Client: The target is an ArpU family transcriptional regulator from Exiguobacterium.

Target sequence: MIDTNLKPKQRQCEKLLRAYYTLPMTIENLKMQAEIAPSTASYEPREGQSHAAPSSPVETLVFKRDVIRLKEKEYELLATLRDDKLHQQLVDIWDMRYNPRHDYNDSQVMLLLGIERKAYYKLRARLLGYIADVFGLWEDGKDDPEVR

Starting minibinder: SARDELFDFIAELVKQAKSPKELIELIQEQFSESIVEAIKRIAESAGSSEEQQEILREAVELAEKIASKKASPAQVRRFIRLVPRIDRFLRNQ

In silico complex, binder last:
Amino acid sequence: MIDTNLKPKQRQCEKLLRAYYTLPMTIENLKMQAEIAPSTASYEPREGQSHAAPSSPVETLVFKRDVIRLKEKEYELLATLRDDKLHQQLVDIWDMRYNPRHDYNDSQVMLLLGIERKAYYKLRARLLGYIADVFGLWEDGKDDPEVR
Amino acid sequence: SARDELFDFIAELVKQAKSPKELIELIQEQFSESIVEAIKRIAESAGSSEEQQEILREAVELAEKIASKKASPAQVRRFIRLVPRIDRFLRNQ
Repeated sequence: MIDTNLKPKQRQCEKLLRAYYTLPMTIENLKMQAEIAPSTASYEPREGQSHAAPSSPVETLVFKRDVIRLKEKEYELLATLRDDKLHQQLVDIWDMRYNPRHDYNDSQVMLLLGIERKAYYKLRARLLGYIADVFGLWEDGKDDPEVR
Repeated sequence: SARDELFDFIAELVKQAKSPKELIELIQEQFSESIVEAIKRIAESAGSSEEQQEILREAVELAEKIASKKASPAQVRRFIRLVPRIDRFLRNQ
């Protein structure tokens, strides 16, 4: 597998592509944690943890709900992009390269899709560009992957 | 599961193959009736839209041709391209 020279914000875009597959479980787990521990007063504190904990059960609940809402919005944006904007080939790359259940590398995806190296990296760059557009993850001064 | 059986089969051959041609050859050599049956079970439990049902029907037809050694390289390539689309149908159920 040849490593790609991805810029920091492109790596963030890749993290979002991977997060698509784990966010439903993450959200579900966070919601269950909020239901199981309705009060921090019933929680057995560790040393120092009671000093860093929210000052009230209401503040703890609001913080957990804010995190859940952020994760839900993140997933909604990814799903909407995937369903409404992306051509089939880009969705196929997302499912093969970034789905942890498959864990294919770039060369394996090229092999599965039967496409040449140059064409593959152009498509991958386009996919990353859509993520960058949705999440505002542009590198300073350059938005065109071809300049790299 | 039927999904895992199909995708584990493809993943193993992708690890072995060094070219698209070799991937096609490995699939043609190792495609078994158990893989055909896995795809049929997927087709029975998925495909909520007309488009999805048509894709699953094509996948079954191609799988039967591959298992009976009647599929051309182009037909094997077409089957491979359907695989990630089939996975999407299962997650969106």

Consultant: All structures and binding effects discussed here are computed, not measured.

Client: What does Arg81 to Lys do, in the binder's fifth helix?

Consultant: Predicted affinity is lower, so the starting design stays. Arg81 hydrogen-bonds to the backbone of target Leu113, while the lysine candidate has no reliable placement. Lysine keeps the charge but may lack the reach for that bond.

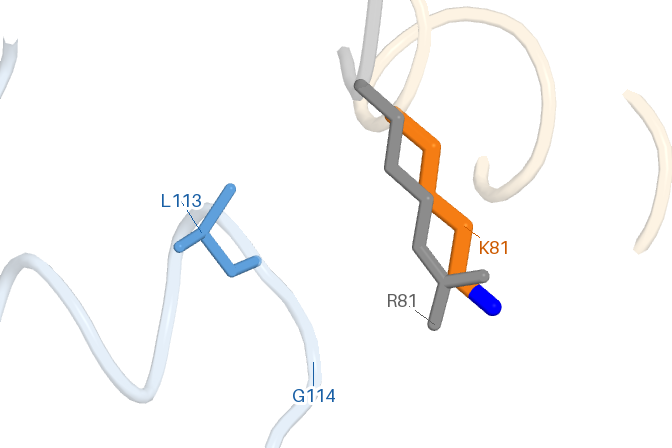
Arg81 to Lys near target Leu113 and Gly114, with the old side chain gray, the new one orange and target residues blue. Only one of the repeated predictions is pictured each time, with dashes for its possible hydrogen bonds; some don't hold up in repeat predictions, and the text doesn't count them.

Client: And Pro20 to Gln, in the second helix?

Consultant: It is predicted to strengthen binding and becomes the running best. Proline only rests against target Leu111, whereas glutamine hydrogen-bonds to that residue's backbone, as binder Arg77 stops doing so. An amide seems well suited to this exposed backbone.

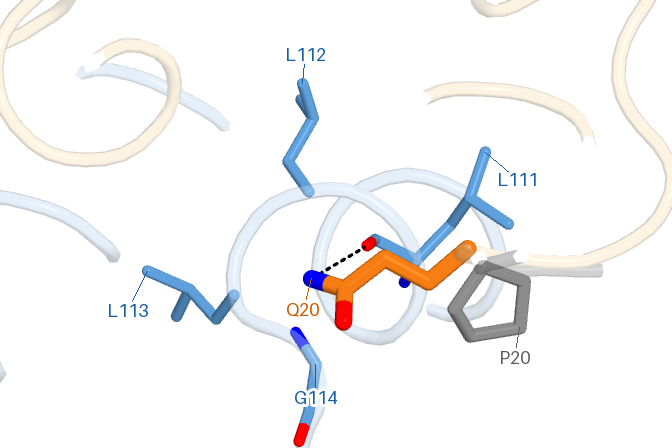
Pro20 to Gln beside target Leu111, Leu112, Leu113 and Gly114.

Client: What about Pro84 to Lys, in the fifth helix?

Consultant: This scores far below the running best and is dropped. Proline lies against target Met96, and lysine yields no trustworthy model of the complex. A charge is probably costly against that nonpolar side chain.

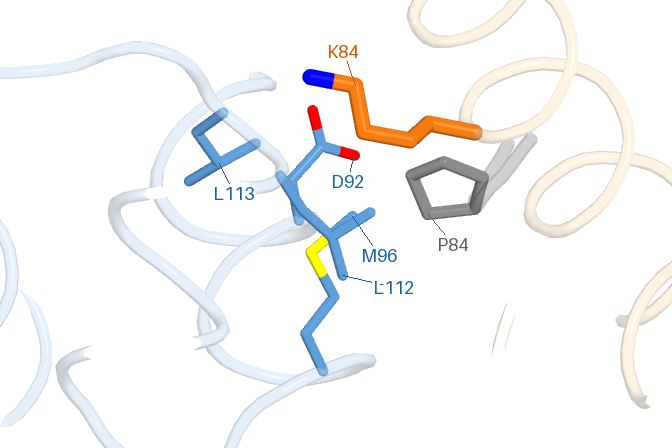
Pro84 to Lys with target Asp92, Met96, Leu112 and Leu113.

Client: Suppose we combine Ala17 to Val, in a loop, with Arg88 to Phe and Arg91 to Val, in the fifth helix?

Consultant: Predicted affinity is about the same, so none is kept. Valine at 17 packs against target Leu111, which alanine only grazes. Binder Phe88 meets target Tyr20, giving up arginine's hydrogen bond to target Gln88 and its proximity to the like-charged target Arg82. Binder position 91 loses touch with target Tyr21. Gains and losses may cancel.

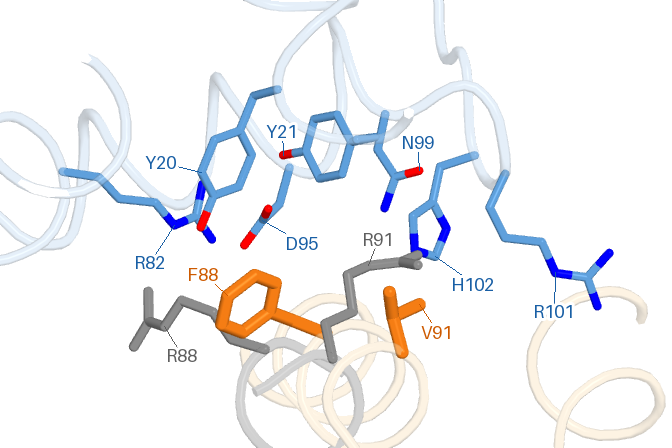
Arg88 to Phe and Arg91 to Val, with target residues including Tyr20, Tyr21, Arg82 and Asp95.

Client: How does Ala17 to Met fare in that loop?

Consultant: The calculation strongly disfavors it, and alanine stays. The faint contact with target Leu111 gives way to an uncertain binding arrangement. Perhaps there is room for valine but not for the longer methionine.

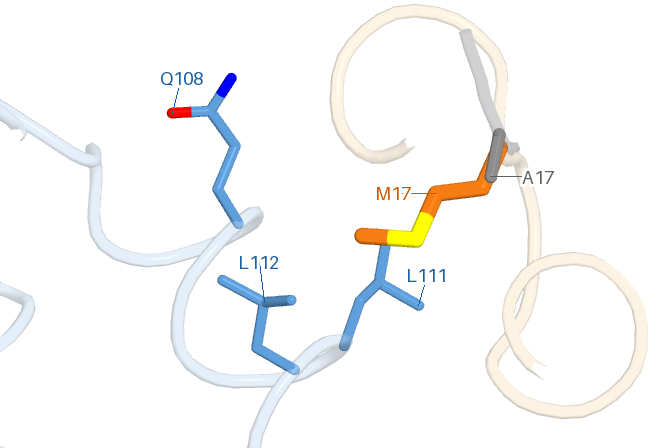
Ala17 to Met near target Gln108, Leu111 and Leu112.

Client: And Asp4 to Pro, in the first helix?

Consultant: Predicted binding hardly changes, and the running best stands. Aspartate's salt bridge to target Arg101 disappears, and proline makes no lasting contact. Either the bridge contributes little, or shifts elsewhere compensate, such as a new hydrogen bond from binder Gln20 to the target's Leu112 backbone.

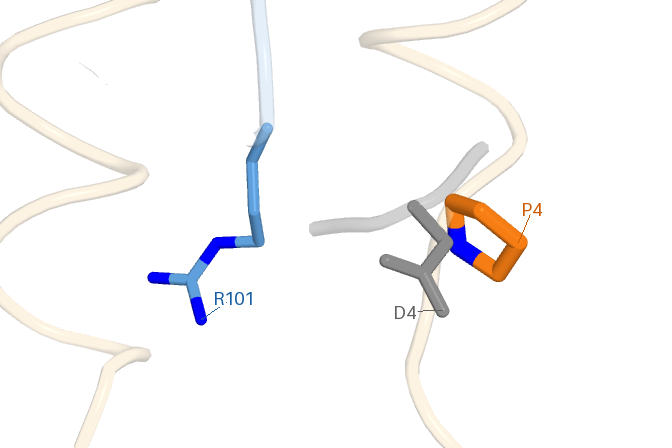
Asp4 to Pro beside target Arg101.

Client: What happens with Arg91 to Gln?

Consultant: It scores level with the running best and is not adopted. Both side chains lean on target Tyr21, suggesting that this contact does not need a positive charge.

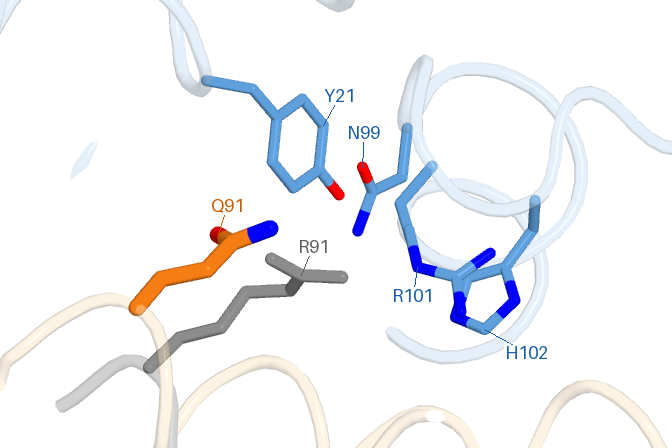
Arg91 to Gln with target Tyr21, Asn99, Arg101 and His102.

Client: What about Phe7 to His, in the first helix?

Consultant: The calculation favors it, so His7 is carried forward. Phenylalanine packs against target His102. Histidine keeps that contact, adds a hydrogen bond to it and reaches target Tyr104. A ring with polar atoms plausibly suits these partly polar neighbors.

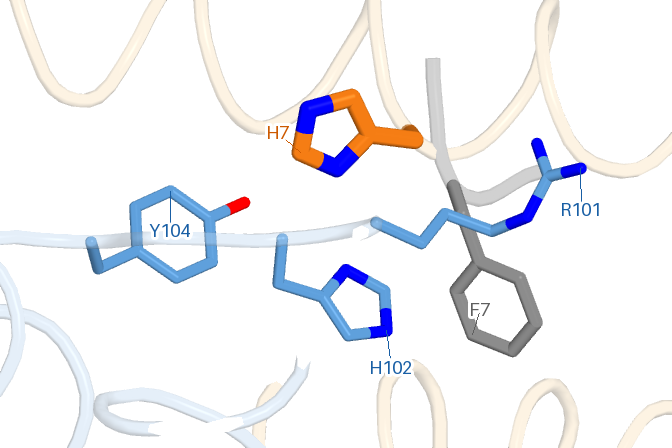
Phe7 to His among target Arg101, His102 and Tyr104.

Client: How about Arg85 to Tyr, Asp87 to Glu and Arg91 to Asp, all in the fifth helix?

Consultant: Together they are predicted to destabilize the complex greatly, and are discarded. Beforehand, binder Arg85 touches target Gln88, binder Asp87 hydrogen-bonds to target Asn99 and pairs with target Arg101, and binder Arg91 touches target Tyr21. Afterward there is no dependable placement, and no single mutation can be blamed.

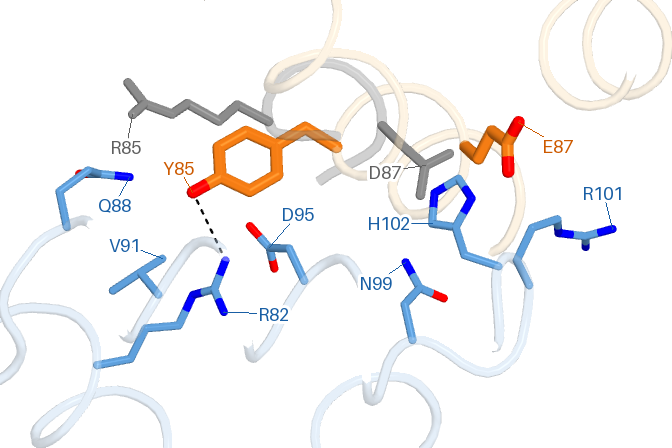
Asp87 to Glu and Arg85 to Tyr, with target residues including Gln88, Asn99, Arg101 and His102.

Client: And Ala17 to Met, now with His7 present?

Consultant: Predicted affinity is again much lower, so it is set aside. Alanine still just brushes target Leu111, and methionine again leaves the complex poorly defined, consistent with limited room.

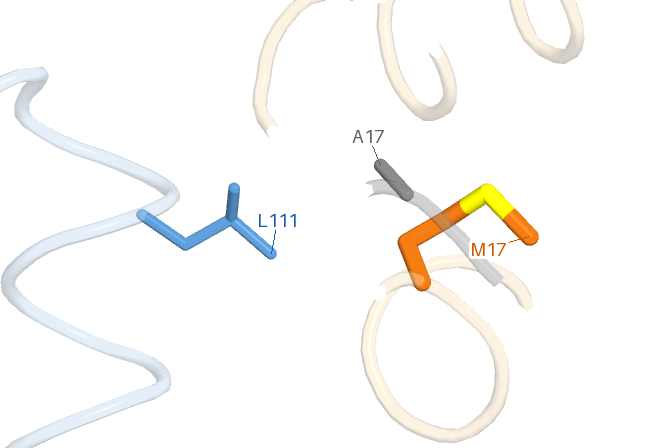
Ala17 to Met beside target Leu111.

Client: What does Pro84 to Phe do?

Consultant: It is predicted to stabilize the complex and joins the running best. Proline reaches only target Met96, while phenylalanine also contacts target His102, Tyr104 and Leu112. A broad nonpolar ring probably fills this site in a way charged lysine cannot. The gain comes even though binder His7 loses its hydrogen bond to target His102.

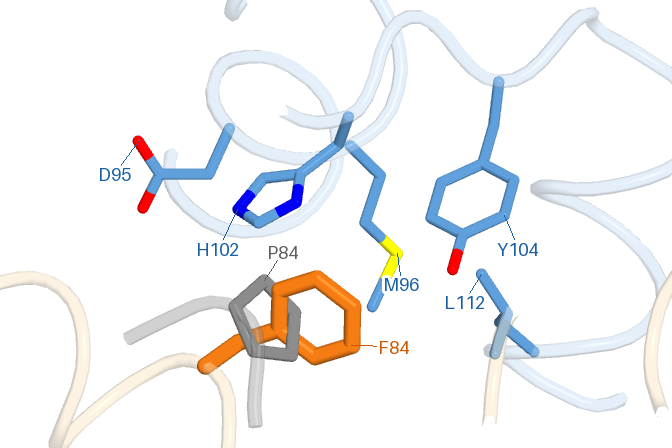
Pro84 to Phe among target Asp95, Met96, His102, Tyr104 and Leu112.

Client: And Arg77 to His, in the fifth helix?

Consultant: Predicted affinity is essentially unchanged, so arginine stays. Arg77 has no persistent contact here, whereas histidine hydrogen-bonds to the target's Leu112 backbone and packs against its Leu113 and Gly114. However, binder Leu23 and Phe84 both lose contact with target Leu112, which may offset that.

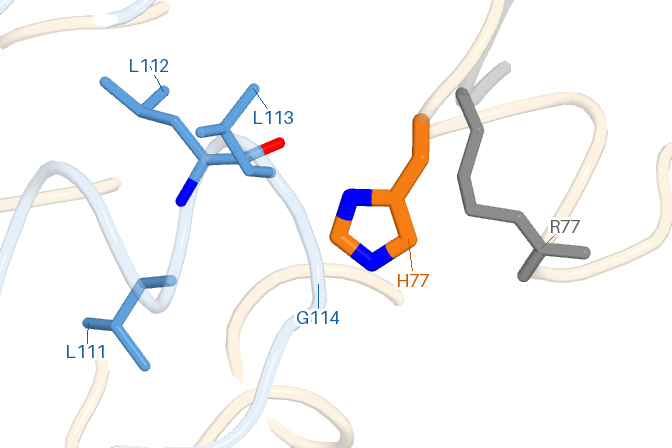
Arg77 to His beside target Leu111, Leu112, Leu113 and Gly114.

Client: How does Arg81 to Lys fare on the present running best?

Consultant: The calculation is about neutral this time, and the mutation is not kept. Neither side chain holds on to the target. With arginine's earlier backbone bond already absent, there is presumably little to lose.

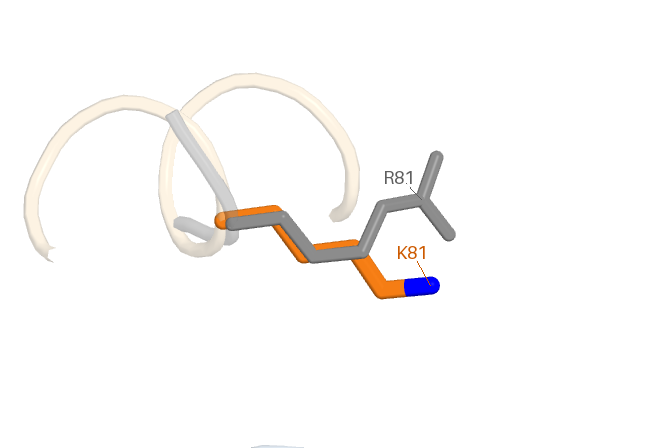
Arg81 to Lys, with no target residue close enough to be drawn.

Client: What about Leu23 to Gly, in the second helix, together with Arg77 to His and Arg91 to Asp?

Consultant: This candidate scores above the running best and replaces it. Position 23 trades packing on target Leu112 for a glancing contact with target Leu111. His77, unlike the disengaged arginine, hydrogen-bonds to the backbone of target Leu111, Leu112 and Gly114. Asp91 gives up contact with target Tyr20 and Tyr21, but removes a positive charge near target Arg82. Removing leucine may let the binder settle closer, though the credit belongs to the combination, since His77 alone makes little predicted difference.

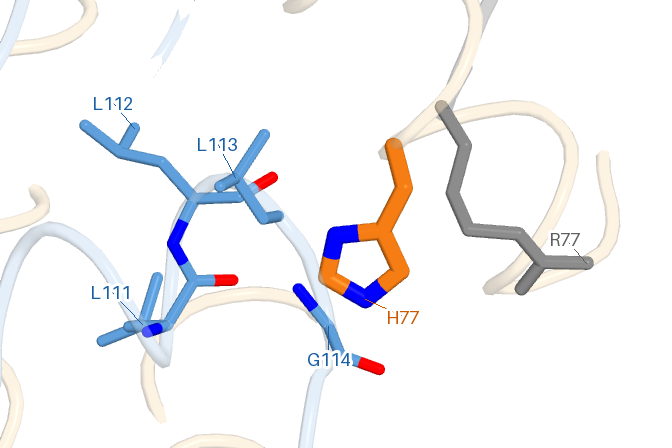
Arg77 to His against target Leu111, Leu112, Leu113 and Gly114.

Client: And His7 to Met?

Consultant: It is predicted to weaken binding, so histidine stays. His7 packs against target His102, which methionine scarcely reaches. A flat ring, whether histidine or phenylalanine, appears to meet that residue better than a flexible chain does.

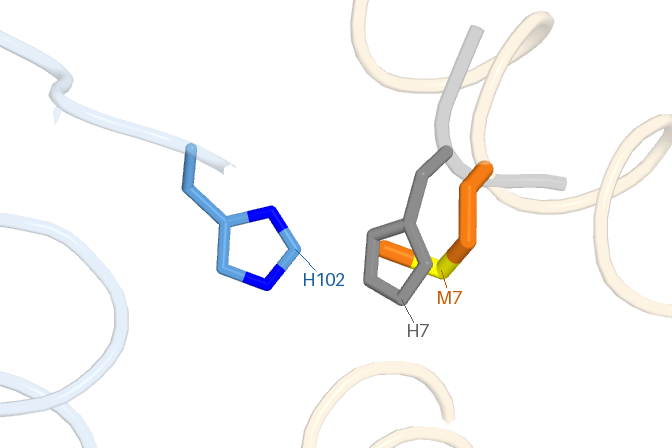
His7 to Met beside target His102.

Client: Which design is best overall?

Consultant: The one carrying Phe7 to His, Pro20 to Gln, Leu23 to Gly, Arg77 to His, Pro84 to Phe and Arg91 to Asp. Its predicted affinity is far higher than the starting design's, and its interface is modelled with confidence.

Final sequence: SARDELHDFIAELVKQAKSQKEGIELIQEQFSESIVEAIKRIAESAGSSEEQQEILREAVELAEKIASKKASPAQVHRFIRLVFRIDRFLDNQ

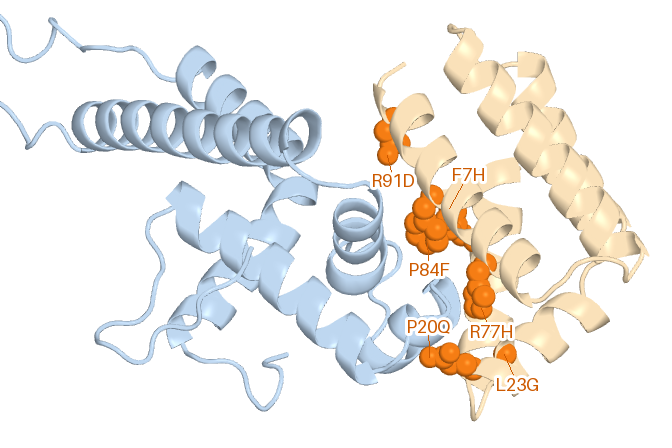
The whole final complex, with the target pale blue, the binder pale orange and side chains that differ from the start as orange spheres.

Client: So what does this target want from a binder?

Consultant: The predictions favor hydrogen bonds to the target's backbone from Met110 to Ile115, supplied by binder Gln20 and by His77, the latter favored only alongside Gly23 and Asp91. They also favor rings: nonpolar Phe84 against target Met96 and His102, and polar His7 against target His102.

Positions never varied complete the modelled interface, with binder Ala11 and Val14 on target Tyr104, and binder Val14 and Ile80 on target Leu112. Binder Arg88 forms salt bridges with target Asp92 and Asp95, though it may be replaceable, as may Asp4.

The predictions disfavor methionine at binder positions 7 and 17, lysine at 84, and the combination of Tyr85, Glu87 and Asp91. They also favor keeping arginine at 81 when it bonds to the target's backbone.